Interviewer: How does a binder grip a surface where acidic side chains, which prefer water, lie beside an exposed nonpolar patch? That is the problem a helical minibinder faces on our target, a NIF system FeS cluster assembly NifU C-terminal domain-containing protein from Planctomycetota.

The target sequence is: MSDLRSRVEYALKYEIAPALLLDGAGIEVLEVTDGVASVRLTGACAGCPATIMTIITSLEEELRKKVPEVEILESVP

The starting binder is: SVEVERLKREAKEKLRSLKAKLMFLIGLTSSARMEELMQRSDDLATAFFNAMSKPIPSADELRSILNAMKELEREVEAEIARVLQ

Co-folded model of the target and the binder:
């Protein structure tokens, strides 16, 4: 099965987020278009821009290892 | 269009470069200026996503966004230099 959105969602929710996000934090995949995956971080870390950028950068690095078609991971408030 | 696809690719590359430099800056400082630069980067990323997702993406709009990313990158580089002096 090669649906890119489904592959991104599986990788983030079940393979990457459990290792990188704190308990109570989550990630919602909103859209995957033209190599850009748009997500929303939920839970405890929503209020600190530097923390959000650090988290997103780490998630992007790991996501691109598993789903190399993704070039950019973008967080939406 | 070939130009639109080229601009999309260049903007993605610039956005990745910009985010990498902002990550370096975050490791150096915690300031209102750093937060401003981060917010502007987020705003440009949003503008880029909206522009490339239009049914008929505009090369002029994408080019404008790419140029703004390049300008912001120069400002981030200058702030890194200022903090490291």
């Amino acid at each position: 099965m090669s649906d890119l959105r489904s592959r991104v969602e599986y990788a983030l929710k079940y393979e990457i987020a459990p290792a990188l996000l704190l308990d109570g934090a989550g990630i919602e995949v909103l859209e995957v278009t033209d190599g850009v995956a748009s997500v929303r971080l939920t839970g405890a870390c929503a209020g600190c821009p530097a923390t959000i950028m650090t988290i997103i950068t780490s998630l992007e690095e790991e996501l691109r290892k598993k789903v190399p078609e993704v070039e950019i991971l973008e967080s939406v408030p | 269009s070939v130009e639109v696809e080229r601009l999309k690719r260049e903007a993605k590359e610039k956005l990745r470069s910009l985010k990498a430099k902002l990550m370096f800056l975050i490791g150096l400082t915690s300031s209102a200026r750093m937060e401003e630069l981060m917010q502007r980067s987020d705003d440009l990323a949003t503008a880029f996503f909206n522009a490339m997702s239009k049914p008929i993406p505009s090369a002029d709009e994408l080019r404008s966004i790419l140029n703004a990313m390049k300008e912001l990158e120069r400002e981030v580089e200058a702030e890194i230099a200022r903090v490291l002096q």

Designer: All structures and outcomes here are computed, not measured, with each effect drawn from comparing predicted interfaces. Every design is judged against the parent, meaning the best one so far.

Interviewer: Would K19M, in the binder's first helix, be worth keeping?

Designer: No, predicted binding declines sharply. Lys19 forms a salt bridge with the target's Glu60 and a hydrogen bond to the backbone of its Leu73. Methionine has a similar reach but no charged amine, and the design has no reliable bound pose.

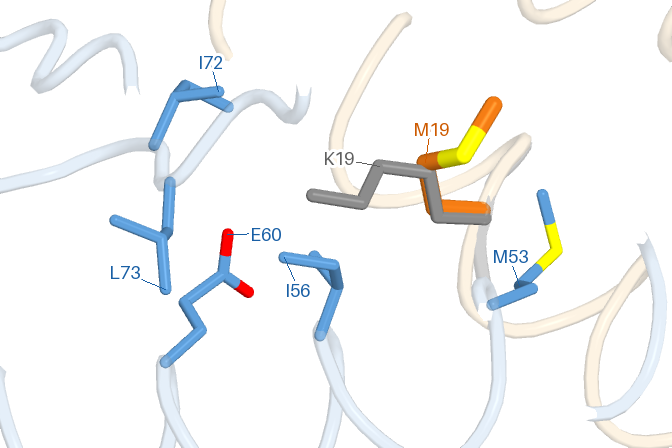
K19M laid onto the parent's pose, with the old side chain gray, the new one orange and target residues Met53, Ile56, Glu60, Ile72 and Leu73 blue. Only one of the repeated predictions is pictured each time, with dashes for its possible hydrogen bonds; some don't hold up in repeat predictions, and the text doesn't count them.

Interviewer: Would swapping the parent for the D42L design, changed in the second helix, improve things?

Designer: Yes, a large predicted improvement, and it becomes the parent. Aspartate only grazes the target's Met53, whereas leucine settles against its Pro49, Ile52 and Met53. The likely benefit is covering a nonpolar patch without pulling a charge out of water. Other contacts shift too, with binder Arg9 now pairing with target Glu71.

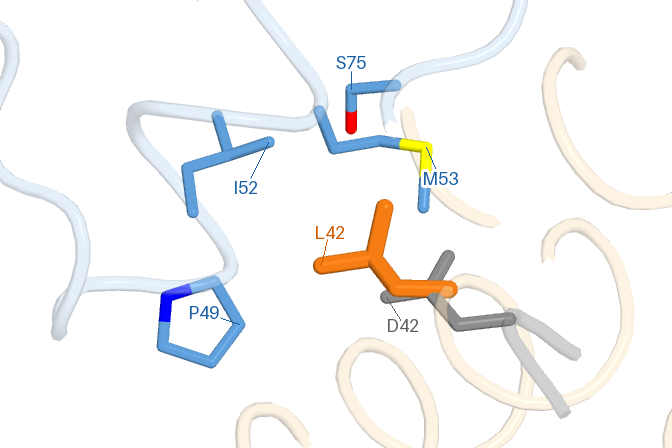
D42L with target residues Pro49, Ile52, Met53 and Ser75.

Interviewer: After R9K, in the first helix, how well does it bind?

Designer: About as well as before, by prediction, so the parent stays. Arginine's salt bridge to target Glu71 goes, and lysine finds no lasting partner, which suggests that this bridge adds little.

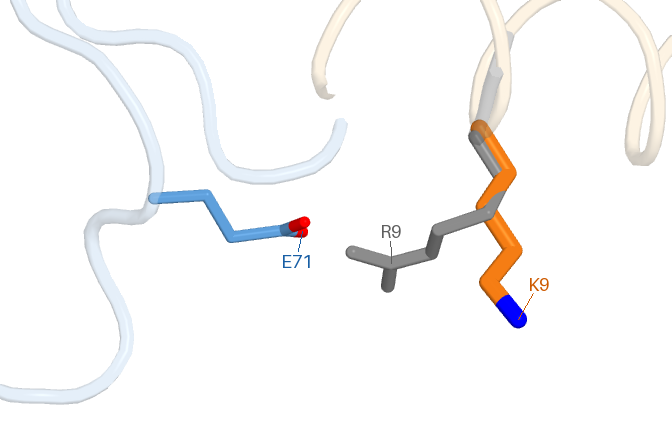
R9K with target residue Glu71.

Interviewer: Up, down or flat: binding after R16M, in the same helix?

Designer: Flat in the model, so Arg16 stays. On the target, arginine pairs with Glu60, hydrogen-bonds to the Glu71 backbone and rests against Ile72 and the like-charged Arg64. Methionine keeps only Ile72. Relief from repulsion may offset the lost attractions.

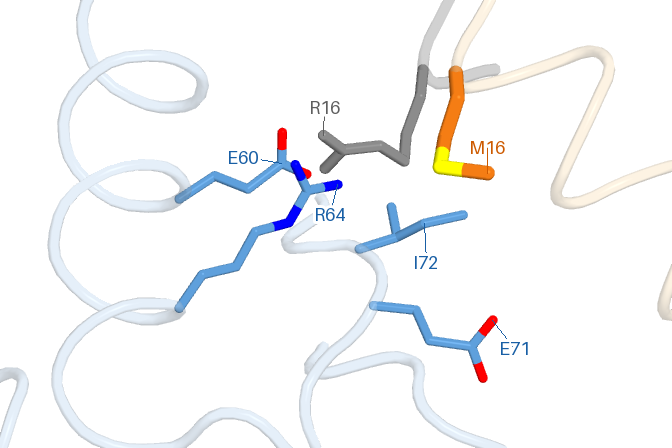
R16M with target residues Glu60, Arg64, Glu71 and Ile72.

Interviewer: Suppose K19F were introduced. What would happen to binding?

Designer: It is predicted to weaken greatly, so lysine stays. In this parent, Lys19 leans on target Met53 as well as bonding to Glu60 and Leu73. A phenyl ring could offer packing but neither polar bond, which may be why no convincing complex emerges.

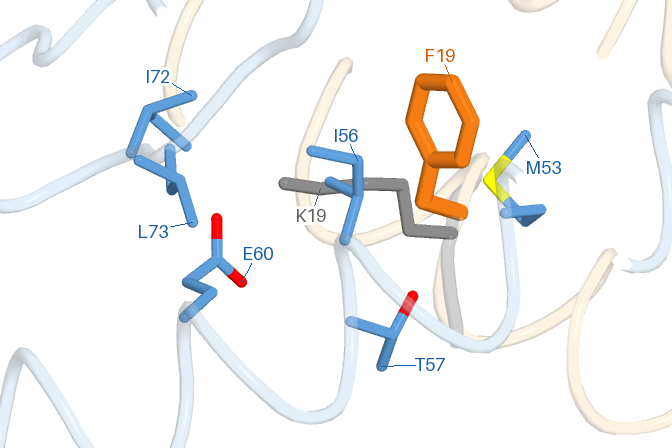
K19F laid onto the parent's pose, with target residues including Met53, Glu60 and Leu73.

Interviewer: True or false: with L22V, in the first helix, the binder no longer matches the parent.

Designer: True, it is expected to bind far less well, and Leu22 stays. Leucine only brushes target Met53, while valine actually packs against it. However, binder Lys19, Gln39 and Leu42 lose their hold on target Met53, Pro49 and Ile52, respectively. A shorter, branched side chain may alter how the binder's helices sit together, though the local contact doesn't explain the drop.

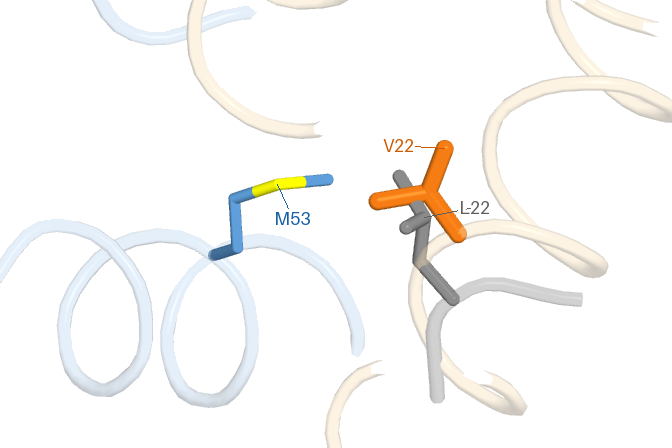
L22V with target residue Met53.

Interviewer: If M38F were adopted in the second helix, would it be worth keeping?

Designer: Not especially; predicted binding barely changes. Both side chains cover the target's Pro49, Ala50 and Met53. Binder Glu35 gains a hydrogen bond to the Ala50 backbone, while binder Arg9 and Arg16 lose salt bridges, perhaps an even trade.

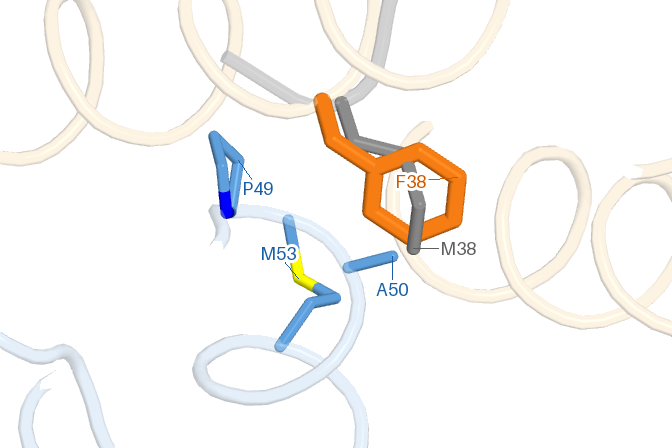
M38F with target residues Pro49, Ala50 and Met53.

Interviewer: Would replacing the parent with the L22W design improve binding?

Designer: No, it is predicted to be a lateral change, so the parent stands. Tryptophan lies against target Met53 more fully than leucine, but binder Lys19 and Met23 lose touch with that residue. The ring seems to take over its neighbours' packing.

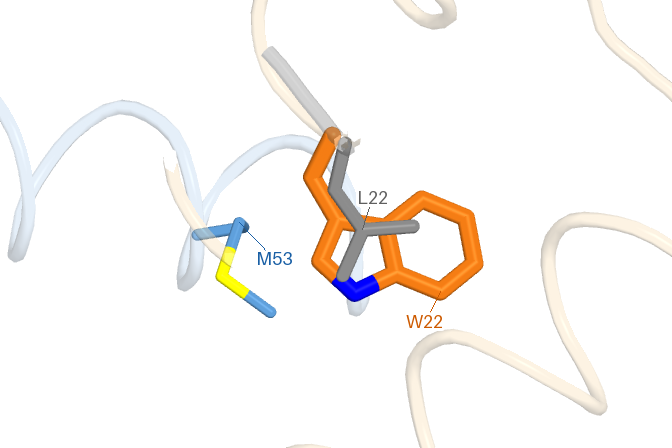
L22W with target residue Met53.

Interviewer: How well does the binder bind after K19E?

Designer: Far less well, the model predicts, so it is set aside. Glutamate would put a negative charge beside target Glu60, and it cannot donate lysine's hydrogen bond to the Leu73 backbone. That explanation is an inference, since this design has no dependable pose.

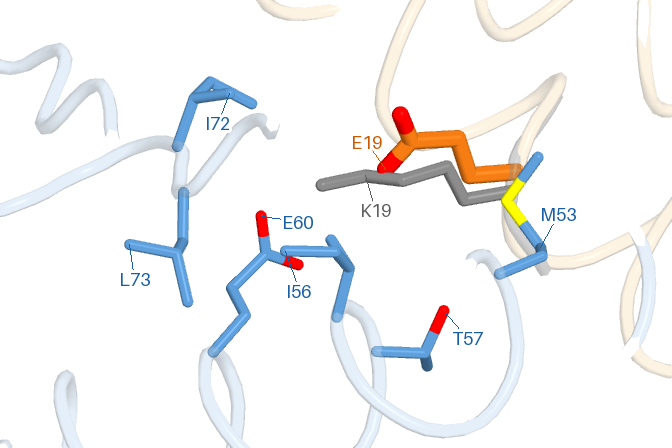
K19E laid onto the parent's pose, with target residues including Met53, Glu60 and Leu73.

Interviewer: Is binding up, down or flat after M38V?

Designer: Up in the prediction, and this becomes the parent. Valine keeps methionine's contacts with target Pro49 and Met53 but gives up Ala50. Binder Met34 now covers Ala50, Glu35 hydrogen-bonds to its backbone, and Ile26 meets Met53. A compact side chain may let these binder neighbours fit more closely.

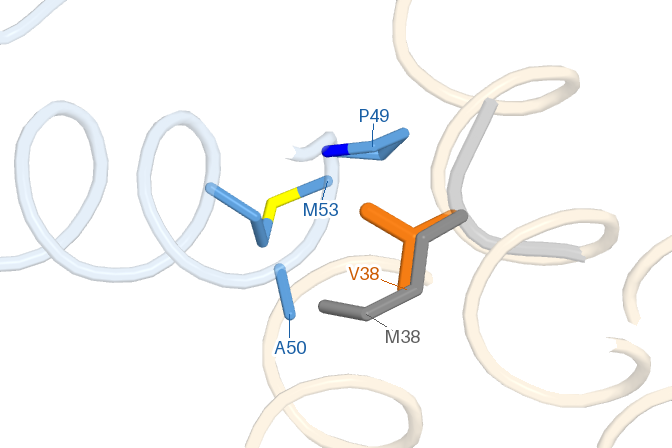
M38V with target residues Pro49, Ala50 and Met53.

Interviewer: Suppose V38I follows. What happens to binding?

Designer: Little change is expected, so valine stays. Isoleucine adds target Ala50 to valine's contacts, while binder Met34 and Glu35 stop packing there. Either of these beta-branched side chains, which fork next to the backbone, appears to suit the spot.

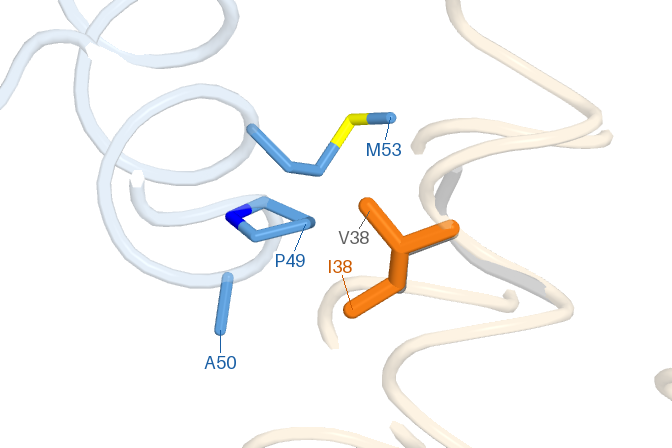
V38I with target residues Pro49, Ala50 and Met53.

Interviewer: True or false: with T46V, in the second helix, the binder no longer matches the parent.

Designer: False; modelled binding is about the same, and the parent is retained. Threonine hydrogen-bonds to the target's Glu74 and Ser75 backbone. Valine, similar in shape but lacking the hydroxyl, merely skims that stretch. Those bonds may be worth little more than bonds to water.

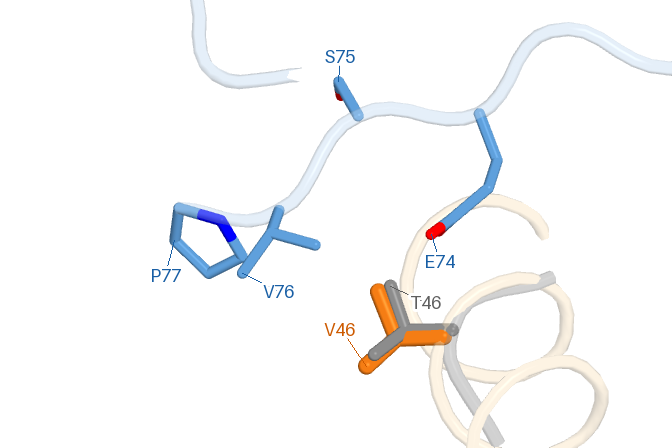
T46V with target residues Glu74, Ser75, Val76 and Pro77.

Interviewer: Would R16M be worth adopting now that the parent carries Val38?

Designer: Not especially; computed binding hardly moves. Methionine trades arginine's polar bonds and its closeness to target Arg64 for packing on target Glu71 and Ile72. Again, attraction and repulsion may be leaving together.

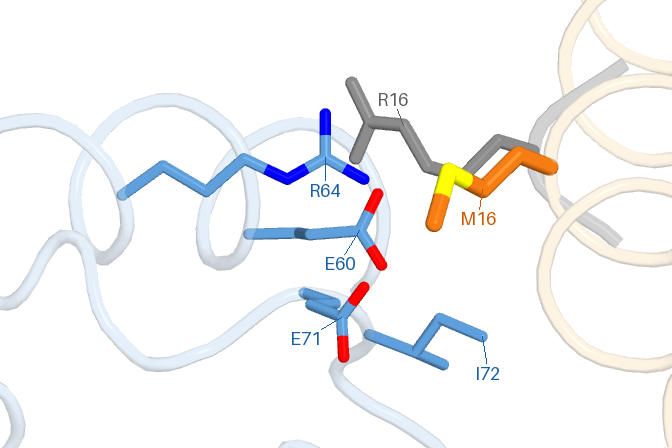
R16M with target residues Glu60, Arg64, Glu71 and Ile72.

Interviewer: Would switching to the F49K design, changed in the second helix, improve binding?

Designer: No, the prediction is a sideways step, so Phe49 stays. Its ring spreads over Glu31, Thr33, Val36, Ser38 and Glu74 on the target's strands. Lysine touches only Glu31 and Ser38, and binder Thr46 loses its hydrogen bonds, but a new salt bridge from the lysine to Glu31 may compensate.

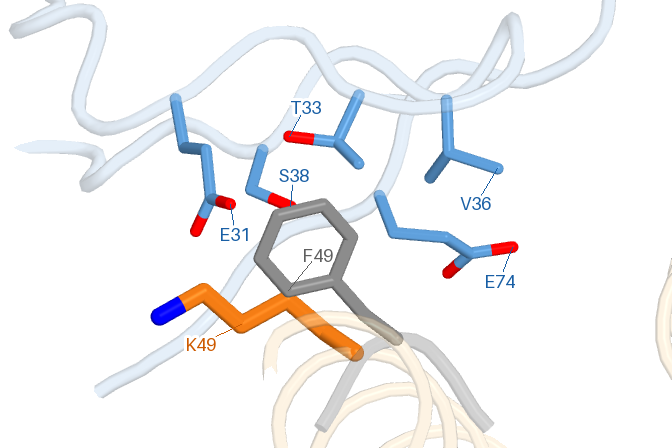
F49K with target residues Glu31, Thr33, Val36, Ser38 and Glu74.

Interviewer: After K12R, in the first helix, how well does it bind?

Designer: Less well than before, by prediction, so Lys12 stays. Arginine keeps lysine's hydrogen bond to the target's Asp34 backbone, its salt bridge with Glu71 and its contact with Ile72, while other packing moves from Glu71 to Val36. Binder Arg16 also loses target Glu60 and Arg64, but R16M gives those up harmlessly, so the contacts leave this decline unexplained.

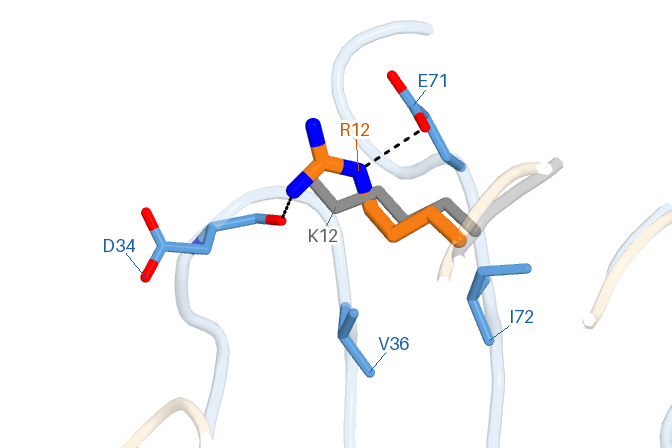
K12R with target residues Asp34, Val36, Glu71 and Ile72.

Interviewer: Up, down or flat: L22W in the Val38 parent?

Designer: Down in the model, so leucine stays. Tryptophan again presses on target Met53 while binder Lys19 and Met23 lose it, and now binder Glu35 also stops packing on target Ala50. The same mutation is neutral alongside Met38, so the fit around Val38 may leave less room for bulk.

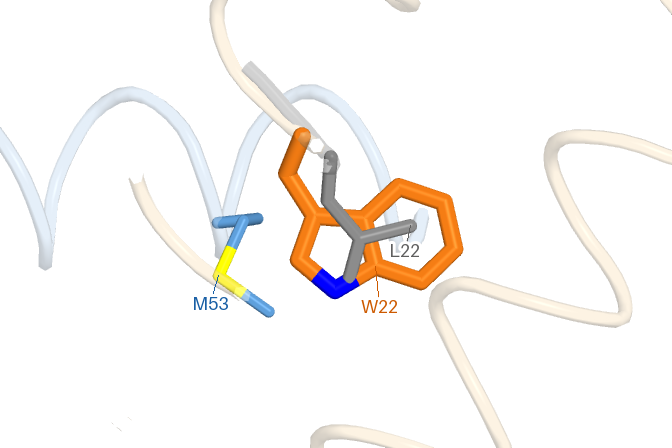
L22W with target residue Met53.

Interviewer: Which design ranks highest overall?

Designer: The one carrying D42L and M38V, with a confidently modelled interface and far better predicted binding than the start.

Its sequence is: SVEVERLKREAKEKLRSLKAKLMFLIGLTSSARMEELVQRSLDLATAFFNAMSKPIPSADELRSILNAMKELEREVEAEIARVLQ

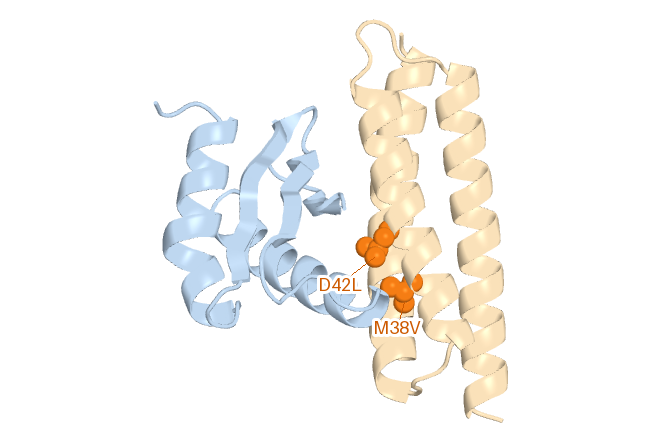
The whole final complex, with the target pale blue, the binder pale orange and the side chains changed by M38V and D42L as orange spheres.

Interviewer: So what does this target want from a binder?

Designer: The predictions favor nonpolar cover for the target's patch from Pro49 to Met53, with leucine rather than aspartate at binder position 42 and valine or isoleucine at 38. They strongly favor lysine at 19, reaching target Glu60 and the Leu73 backbone, and they prefer lysine to arginine at 12, between target Asp34 and Glu71. Leucine is the safest choice at 22, despite its slight contact.

Positions 9, 16, 46 and 49 each tolerate the replacement tried, so a visible salt bridge or hydrogen bond need not be an important one. The predictions argue against nonpolar or acidic side chains at 19, valine at 22, and tryptophan at 22 when valine occupies 38.